# Side-chain swaps in a nanobody against a bacterial HEPN protein

The target was a bacterial HEPN domain-containing protein, possibly a single domain of it. The site was mostly helical, mixing hydrophobic side chains with acidic and basic ones.

Target sequence: MKTKSEHISFWVEQSIDDWKAVHTLFNGKNYLQSLFFAHLVVEKLCKSVWIKYNTENVPPRTHNLVFLLSSTPIKLAEEKSEFLLTLNRFQLEGRYPDYLTKIQNICTEEFASSIINSTNELRIWLLENLQ

Starting nanobody (VHH): EVQLVESGGGVVQPGGSLRLSCAASGFTSSIGTWYWYRQAAGIERELIASIMYRNITVYADSVKGRFTISRDNSENTMYLQMNSLRAEDTGLYYCVKFYLEPGSRPDGVLVWGQGTLVTVSS

Computed backbone of the complex, before any changes:
């Protein structure tokens, strides 16, 4: 049986692996897939933060980043909430692609780089909240 | 109940301009990513513009430089300014919003409007 600290470390370690995948996919010019993993990085860190502030050690099974943080004392400025929603769109598209929406067409290198930079800012902020 | 209602479509000559609006109602927050799609008869639906966090905008090559997407979060409204209209811009224009429904959906939700018709005819 894992301790609360071991549960938190598990999700943080998984997010580090996903962060490497973000960069590998970006360098391979797989921009939509890179952004799917950017969502996973933040999701796993949100789950780590959820475990820190809740008595349970098994976080909700959800990809909704705003919902995960709603059960914590962390306050989200509207800009951060809007960014989390943006990441959720790429998780949805990566899992359930819809040829009618054609979202792949906006995932240029410049766009993906902008999202990855914002992801890194949020990642650092979430890691600081774990200390 | 969430709804998106487009307005501002009509008939215009080539080279003319139109401004489309999309009013959102029933949403608990103005947070969301907005899209404009269009569909001409016999052609696949095309994503032509989006606006998201920090007002980052993305445009299809077919409309770059001619169309401008914008929004007013205080009114939960999105706009499309269409300039230098061409016959190939004729079609049904859809407002779409992606948002996270609080507490009830594990994923985000795409909401579609009914569309507003734009006709560019010589």
């Amino acid at each position: 049986m894992k301790t609360k600290s071991e549960h938190i470390s598990f999700w943080v370690e998984q997010s580090i692996d996903d962060w490497k995948a973000v960069h590998t996919l970006f360098n391979g010019k797989n921009y939509l897939q890179s952004l799917f993993f950017a969502h996973l990085v933040v999701e796993k860190l949100c789950k780590s933060v959820w475990i820190k502030y809740n008595t349970e050690n098994v976080p909700p099974r959800t990809h909704n980043l705003v919902f995960l943080l709603s059960s914590t004392p962390i306050k989200l400025a509207e800009e951060k909430s809007e960014f989390l929603l943006t990441l959720n769109r790429f998780q949805l598209e990566g899992r359930y692609p819809d040829y009618l929406t054609k979202i792949q067409n906006i995932c240029t290198e410049e766009f993906a780089s902008s999202i990855i930079n914002s992801t890194n800012e949020l990642r650092i902020w979430l890691l600081e909240n774990l200390q | 109940e969430v709804q998106l209602v487009e307005s501002g479509g009509g008939v215009v000559q080539p080279g003319g301009s139109l401004r489309l609006s999309c009013a959102a109602s029933g949403f608990t927050s103005s947070i969301g990513t907005w899209y404009w799609y269009r569909q001409a008869a016999g052609i696949e639906r095309e994503l032509i513009a989006s606006i998201m966090y920090r007002n980052i905008t993305v445009y299809a090559d077919s409309v770059k430089g001619r169309f401008t997407i914008s929004r007013d979060n205080s009114e939960n409204t999105m706009y499309l300014q269409m300039n230098s209209l061409r016959a190939e811009d004729t079609g049904l224009y859809y407002c779409v919003k992606f948002y996270l429904e609080p507490g009830s959906r594990p994923d985000g939700v795409l909401v579609w409007g009914q569309g507003t018709l734009v006709t560019v005819s010589s």

All structures and binding outcomes here were computed, and none was measured in an experiment. Each candidate was made from the best design so far, the baseline, and compared with it. Swaps always refer to the nanobody, and numbering is sequential along each chain.

## 1. P106E

P106 in CDR3 shared a backbone hydrogen bond with target N64. With glutamate there, predicted affinity was much higher, and this became the baseline. E106 only grazed N64, but binder S104 and R105 gained backbone hydrogen bonds to target N64 and T62, respectively. Removing proline's rigid ring may have let CDR3 settle against this target loop.

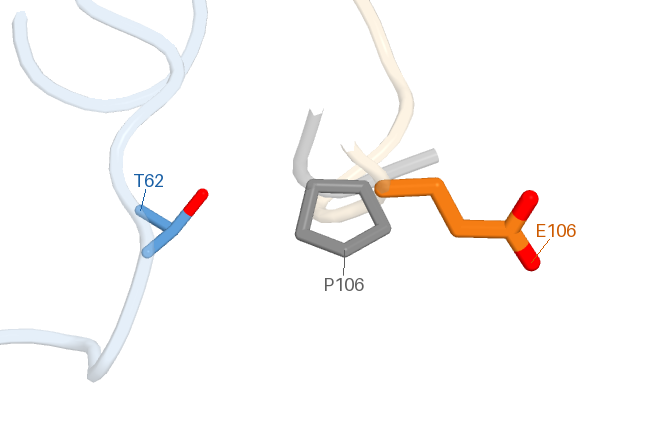
P106E near target T62, with the old side chain gray, the new one orange and the target blue. In every panel, a dashed line is a polar contact in that particular model; the discussion ignores those that don't recur across predictions.

## 2. T33D and L110D

T33 in CDR1 brushed target T86, while L110 in CDR3 lay against target R89. Predicted affinity increased, and both swaps were kept. D33 hydrogen-bonded to T86 and D110 formed a salt bridge with R89. Both aspartates found suitable polar partners, so either could have contributed.

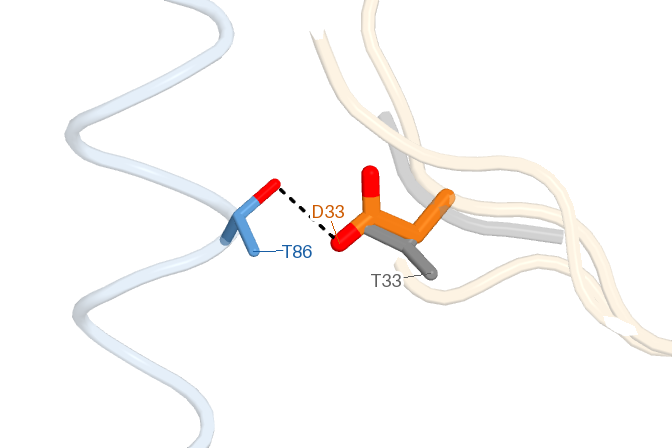
T33D beside target T86.

## 3. I31V and D33Y

In CDR1, I31 rested on target E78 and E82, and D33 hydrogen-bonded to target T86. This candidate was expected to be a much weaker binder. Valine touched target S81 and E82, while tyrosine exchanged the T86 bond for one to target R89. The ring may have been too bulky, though its effect was not isolated.

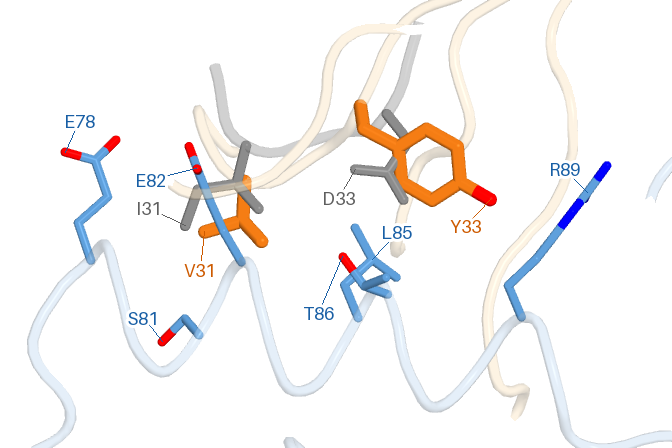
I31V and D33Y with target E78, E82, T86 and R89.

## 4. F98V and Y99W

In CDR3, F98 covered target L85 and R89, and Y99 skimmed L85. Predicted affinity decreased. Valine kept both partners, whereas tryptophan made no consistent target contact. A smaller residue at 98 probably covered the patch less well, but tryptophan could also have disturbed the loop.

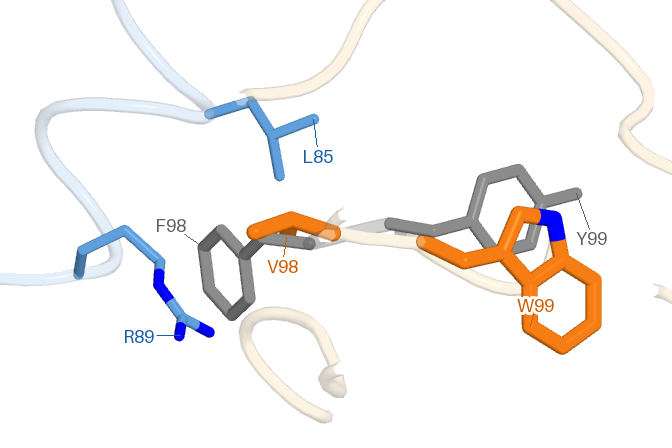
F98V and Y99W near target L85 and R89.

## 5. Y53H

Y53 in CDR2 nestled against target E82, F83, T86, I115 and S118, hydrogen-bonding to S118 and the S114 backbone. Predicted affinity was lower with histidine. It retained the first three partners and made a backbone hydrogen bond to T86, but seemed too short to reach the rest in this pose.

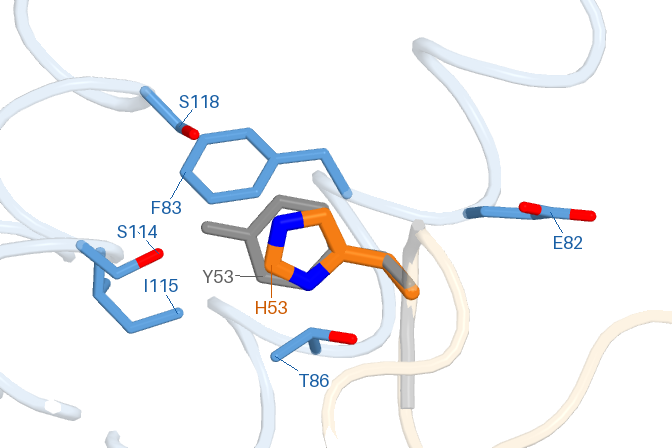
Y53H among target E82, F83, T86, S114, I115 and S118.

## 6. G32D, D33W and S104T

G32 in CDR1 lightly touched target L85, D33 hydrogen-bonded to target T86, and the S104 backbone bonded to target N64. Predicted affinity decreased sharply. The complex could not be modelled reliably, so contacts offered no explanation. Crowding in CDR1 was one possibility.

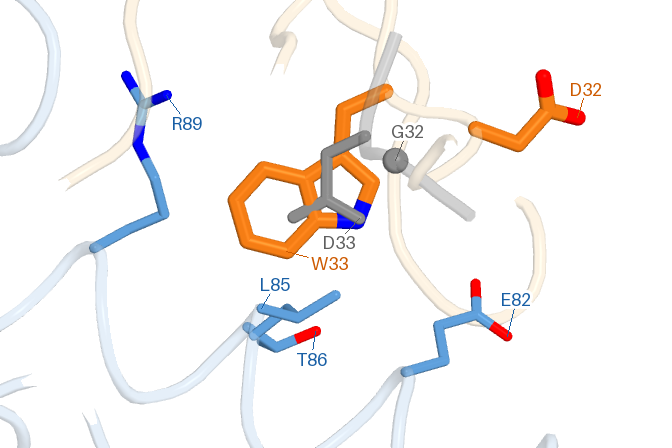
D33W and G32D with target E82, L85, T86 and R89.

## 7. S50I and F98Q

S50 in CDR2 just reached target I106, and F98 lay over target L85 and R89. The pair gave a weaker predicted binder. Isoleucine packed against I106, while glutamine kept both partners and hydrogen-bonded to target Y96 and the L85 backbone. Those gains may not have repaid losing the aromatic ring and binder D107's contacts with target N88.

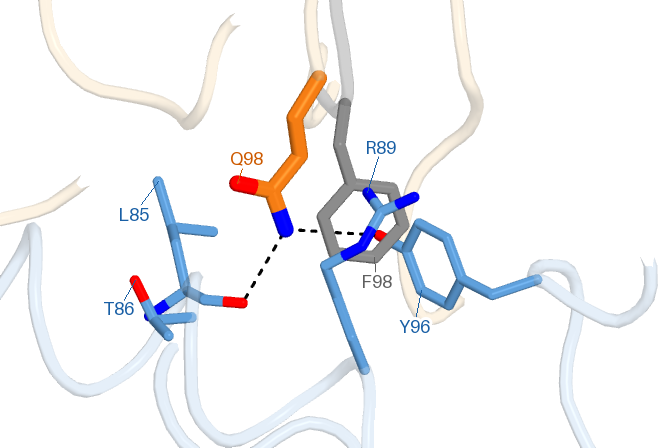
F98Q with target L85, T86, R89 and Y96.

## 8. V58N

V58 in CDR2 sat against target I106 and F111. Predicted affinity decreased with asparagine, which kept I106 but lost F111. Its polar amide was probably a poor match for this hydrophobic patch.

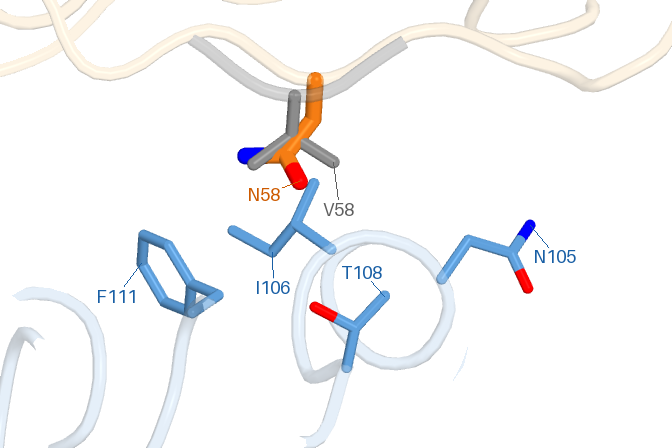
V58N near target N105, I106, T108 and F111.

## 9. G32A

G32 made only glancing contact with target L85. Adding a methyl group left predicted affinity much lower. Alanine scarcely touched target L85 and T86, yet binder Y53, R54 and V58 lost contacts with target S114, S118 and F111, respectively. Glycine may have allowed a backbone shape or close approach that positioned CDR2.

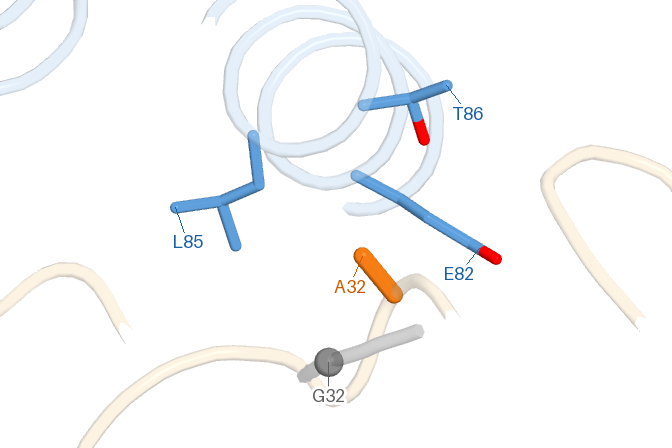
G32A beside target E82, L85 and T86.

## 10. D33T, V58G and D107G

D33 hydrogen-bonded to target T86, and V58 touched target I106 and F111. D107 in CDR3 contacted target N88 and formed a salt bridge with target R95. This candidate was expected to be a stronger binder and became the baseline.

The restored T33 rested on T86, G58 hardly touched its patch, and G107 kept just a backbone hydrogen bond to N88. Binder framework residue L47 gained contacts with target K102, I103 and N105, while binder Y53 lost several. Trimming side chains perhaps let the nanobody reseat, though no single swap could take the credit.

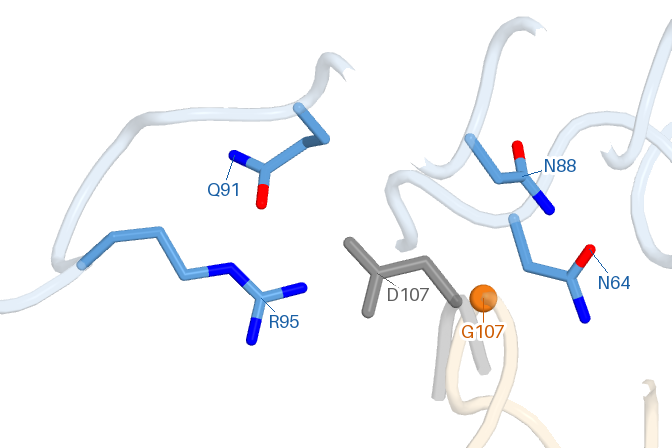
D107G with target N64, N88, Q91 and R95.

## 11. Y35L and L100E

Y35 in CDR1 leaned on target R89, and L100 in CDR3 on target V66. Predicted affinity was lower. Leucine met target Y99 instead, while glutamate hydrogen-bonded to target N64 and touched target L85. Losing the original packing probably outweighed these replacements.

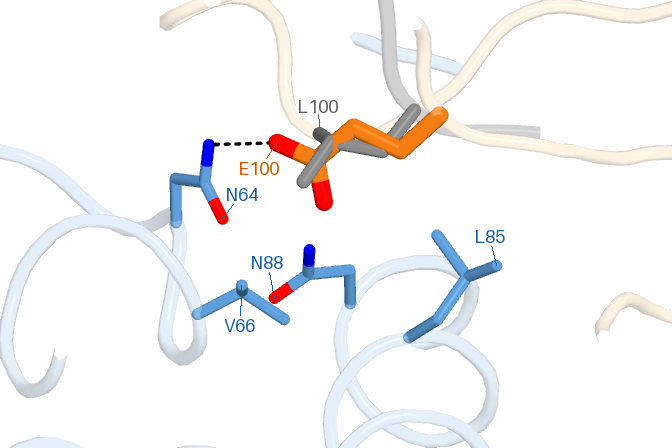
L100E among target N64, V66, L85 and N88.

## 12. Y99F

Binder Y99 only skimmed target L85. Predicted affinity was essentially unchanged, and the baseline stayed. Phenylalanine made the same marginal contact, suggesting that the hydroxyl contributed little.

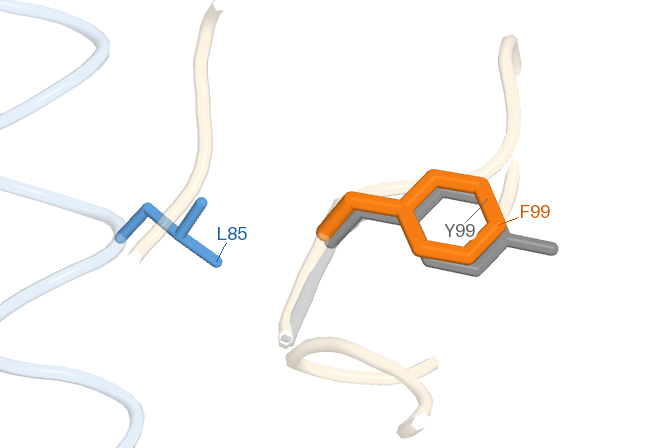
Y99F beside target L85.

## 13. Y59H and L100M

Y59 in CDR2 grazed target N105, I106 and T108, while L100 touched target V66. Together the swaps decreased predicted affinity. Histidine stayed peripheral, and methionine reached target N64 as well as V66. Binder L47 and F98 lost packing against target I106 and N88, respectively, but the contacts showed no clear cause.

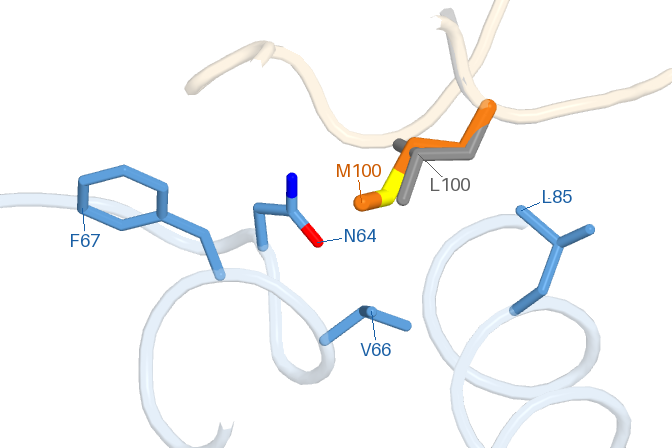
L100M with target N64, V66, F67 and L85.

## 14. Y35R and G107N

Y35 lay against target R89, and the G107 backbone hydrogen-bonded to target N88. The result was expected to be a weaker binder. Asparagine added hydrogen bonds, including to target N64 and Q91, but arginine placed a positive charge beside R89. Repulsion plausibly outweighed the added bonds.

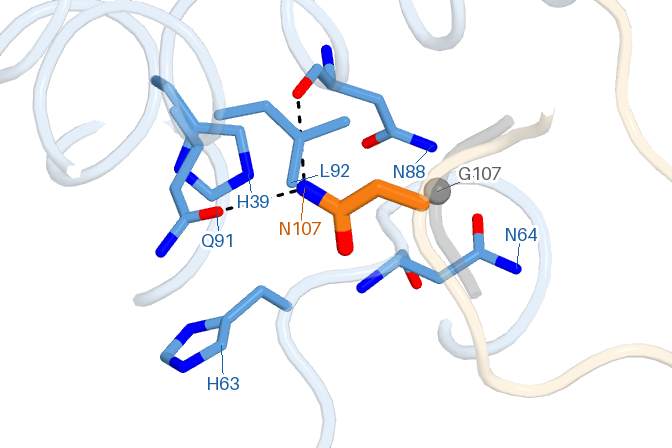
G107N among target H63, N64, N88, Q91 and L92.

## 15. Y53H

In this baseline, Y53 hydrogen-bonded to target E79 and packed against it and target E82, F83 and S118. Predicted affinity held about level, and the swap was not kept. Histidine retained the last three partners and hydrogen-bonded to S118. Unlike in candidate 5, tyrosine had already lost target S114 and I115, so its length probably mattered less.

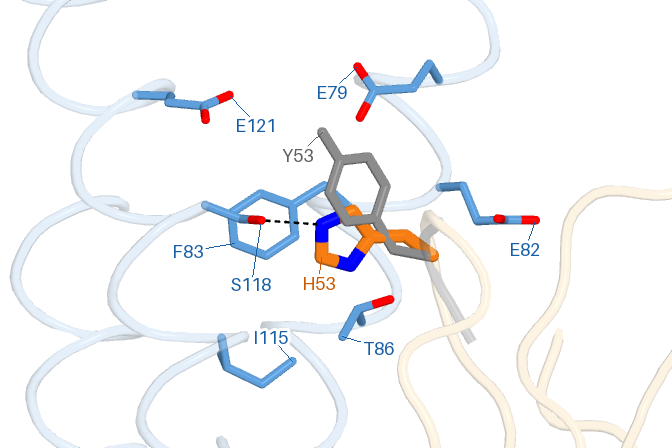
Y53H with target E79, E82, F83 and S118.

## 16. I31L

I31 contacted target E78 and E82. Leucine left predicted affinity about the same, so isoleucine stayed. The new side chain touched target S81, E82 and L85, apparently an even trade.

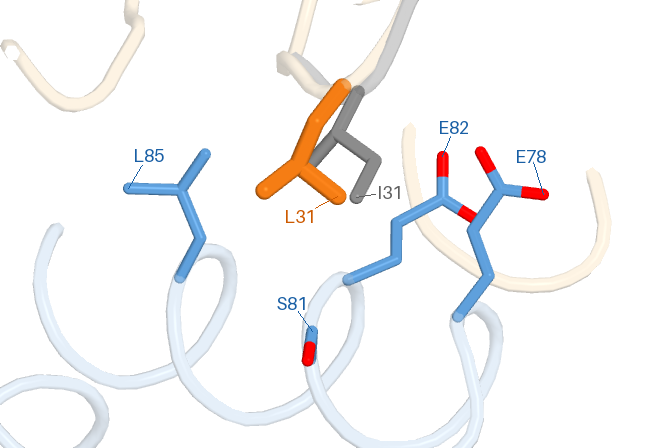
I31L near target E78, S81, E82 and L85.

## 17. T57V

T57 in CDR2 brushed target F111. There was no appreciable change in predicted affinity, and the baseline stood. The similarly sized valine was just as peripheral, which probably explained the tolerance.

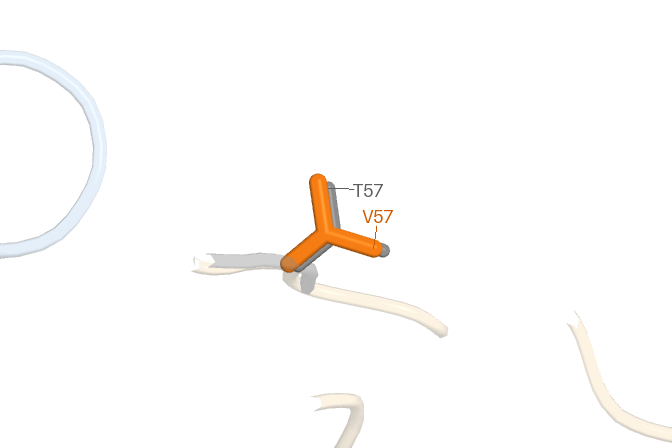
T57V, with no target residue close enough to draw.

## What this target wants from a binder

The best design was candidate 10, carrying V58G, P106E, D107G and L110D. Its predicted affinity was much higher than the start's, and its interface was modelled with confidence.

Final sequence: EVQLVESGGGVVQPGGSLRLSCAASGFTSSIGTWYWYRQAAGIERELIASIMYRNITGYADSVKGRFTISRDNSENTMYLQMNSLRAEDTGLYYCVKFYLEPGSREGGVDVWGQGTLVTVSS

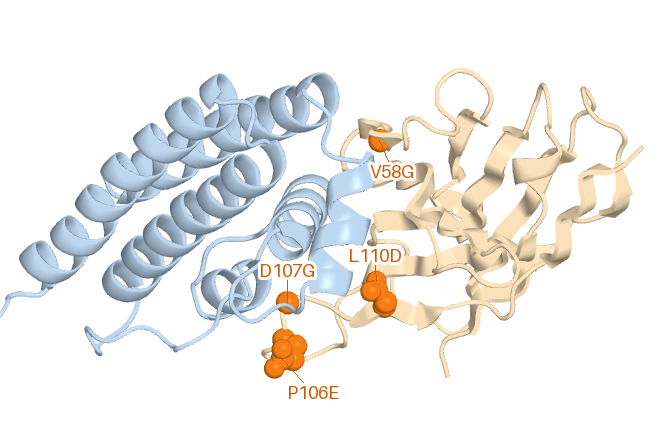
The final complex, with the target pale blue, the binder pale orange and side chains that differ from the start as orange spheres.

In CDR3, the predictions favored glutamate over proline at 106 and backbone hydrogen bonds from binder positions 104–107 to target T62, N64 and N88. They also favored designs keeping aromatics at 35 and 98 against target R89, and leucine at 100 against target V66. Charges were complementary: binder D110 paired with target R89, while the untested binder R54 and R71 paired with target E79/E121 and E82, respectively.

Hydrophobic binder residues L47, M52 and I56, also never varied, covered the surface around target I103, I106 and F111. Binder position 53 supplied a ring against target E82 and F83, with tyrosine the safer choice across baselines. In CDR1, the predictions favored glycine at 32 and a small polar residue at 33.

They argued against enlarging 32 or putting asparagine at 58 and, less certainly because the swaps came in groups, against bulky rings at 33 or positive charge at 35. Extra hydrogen bonds alone did not ensure higher predicted affinity.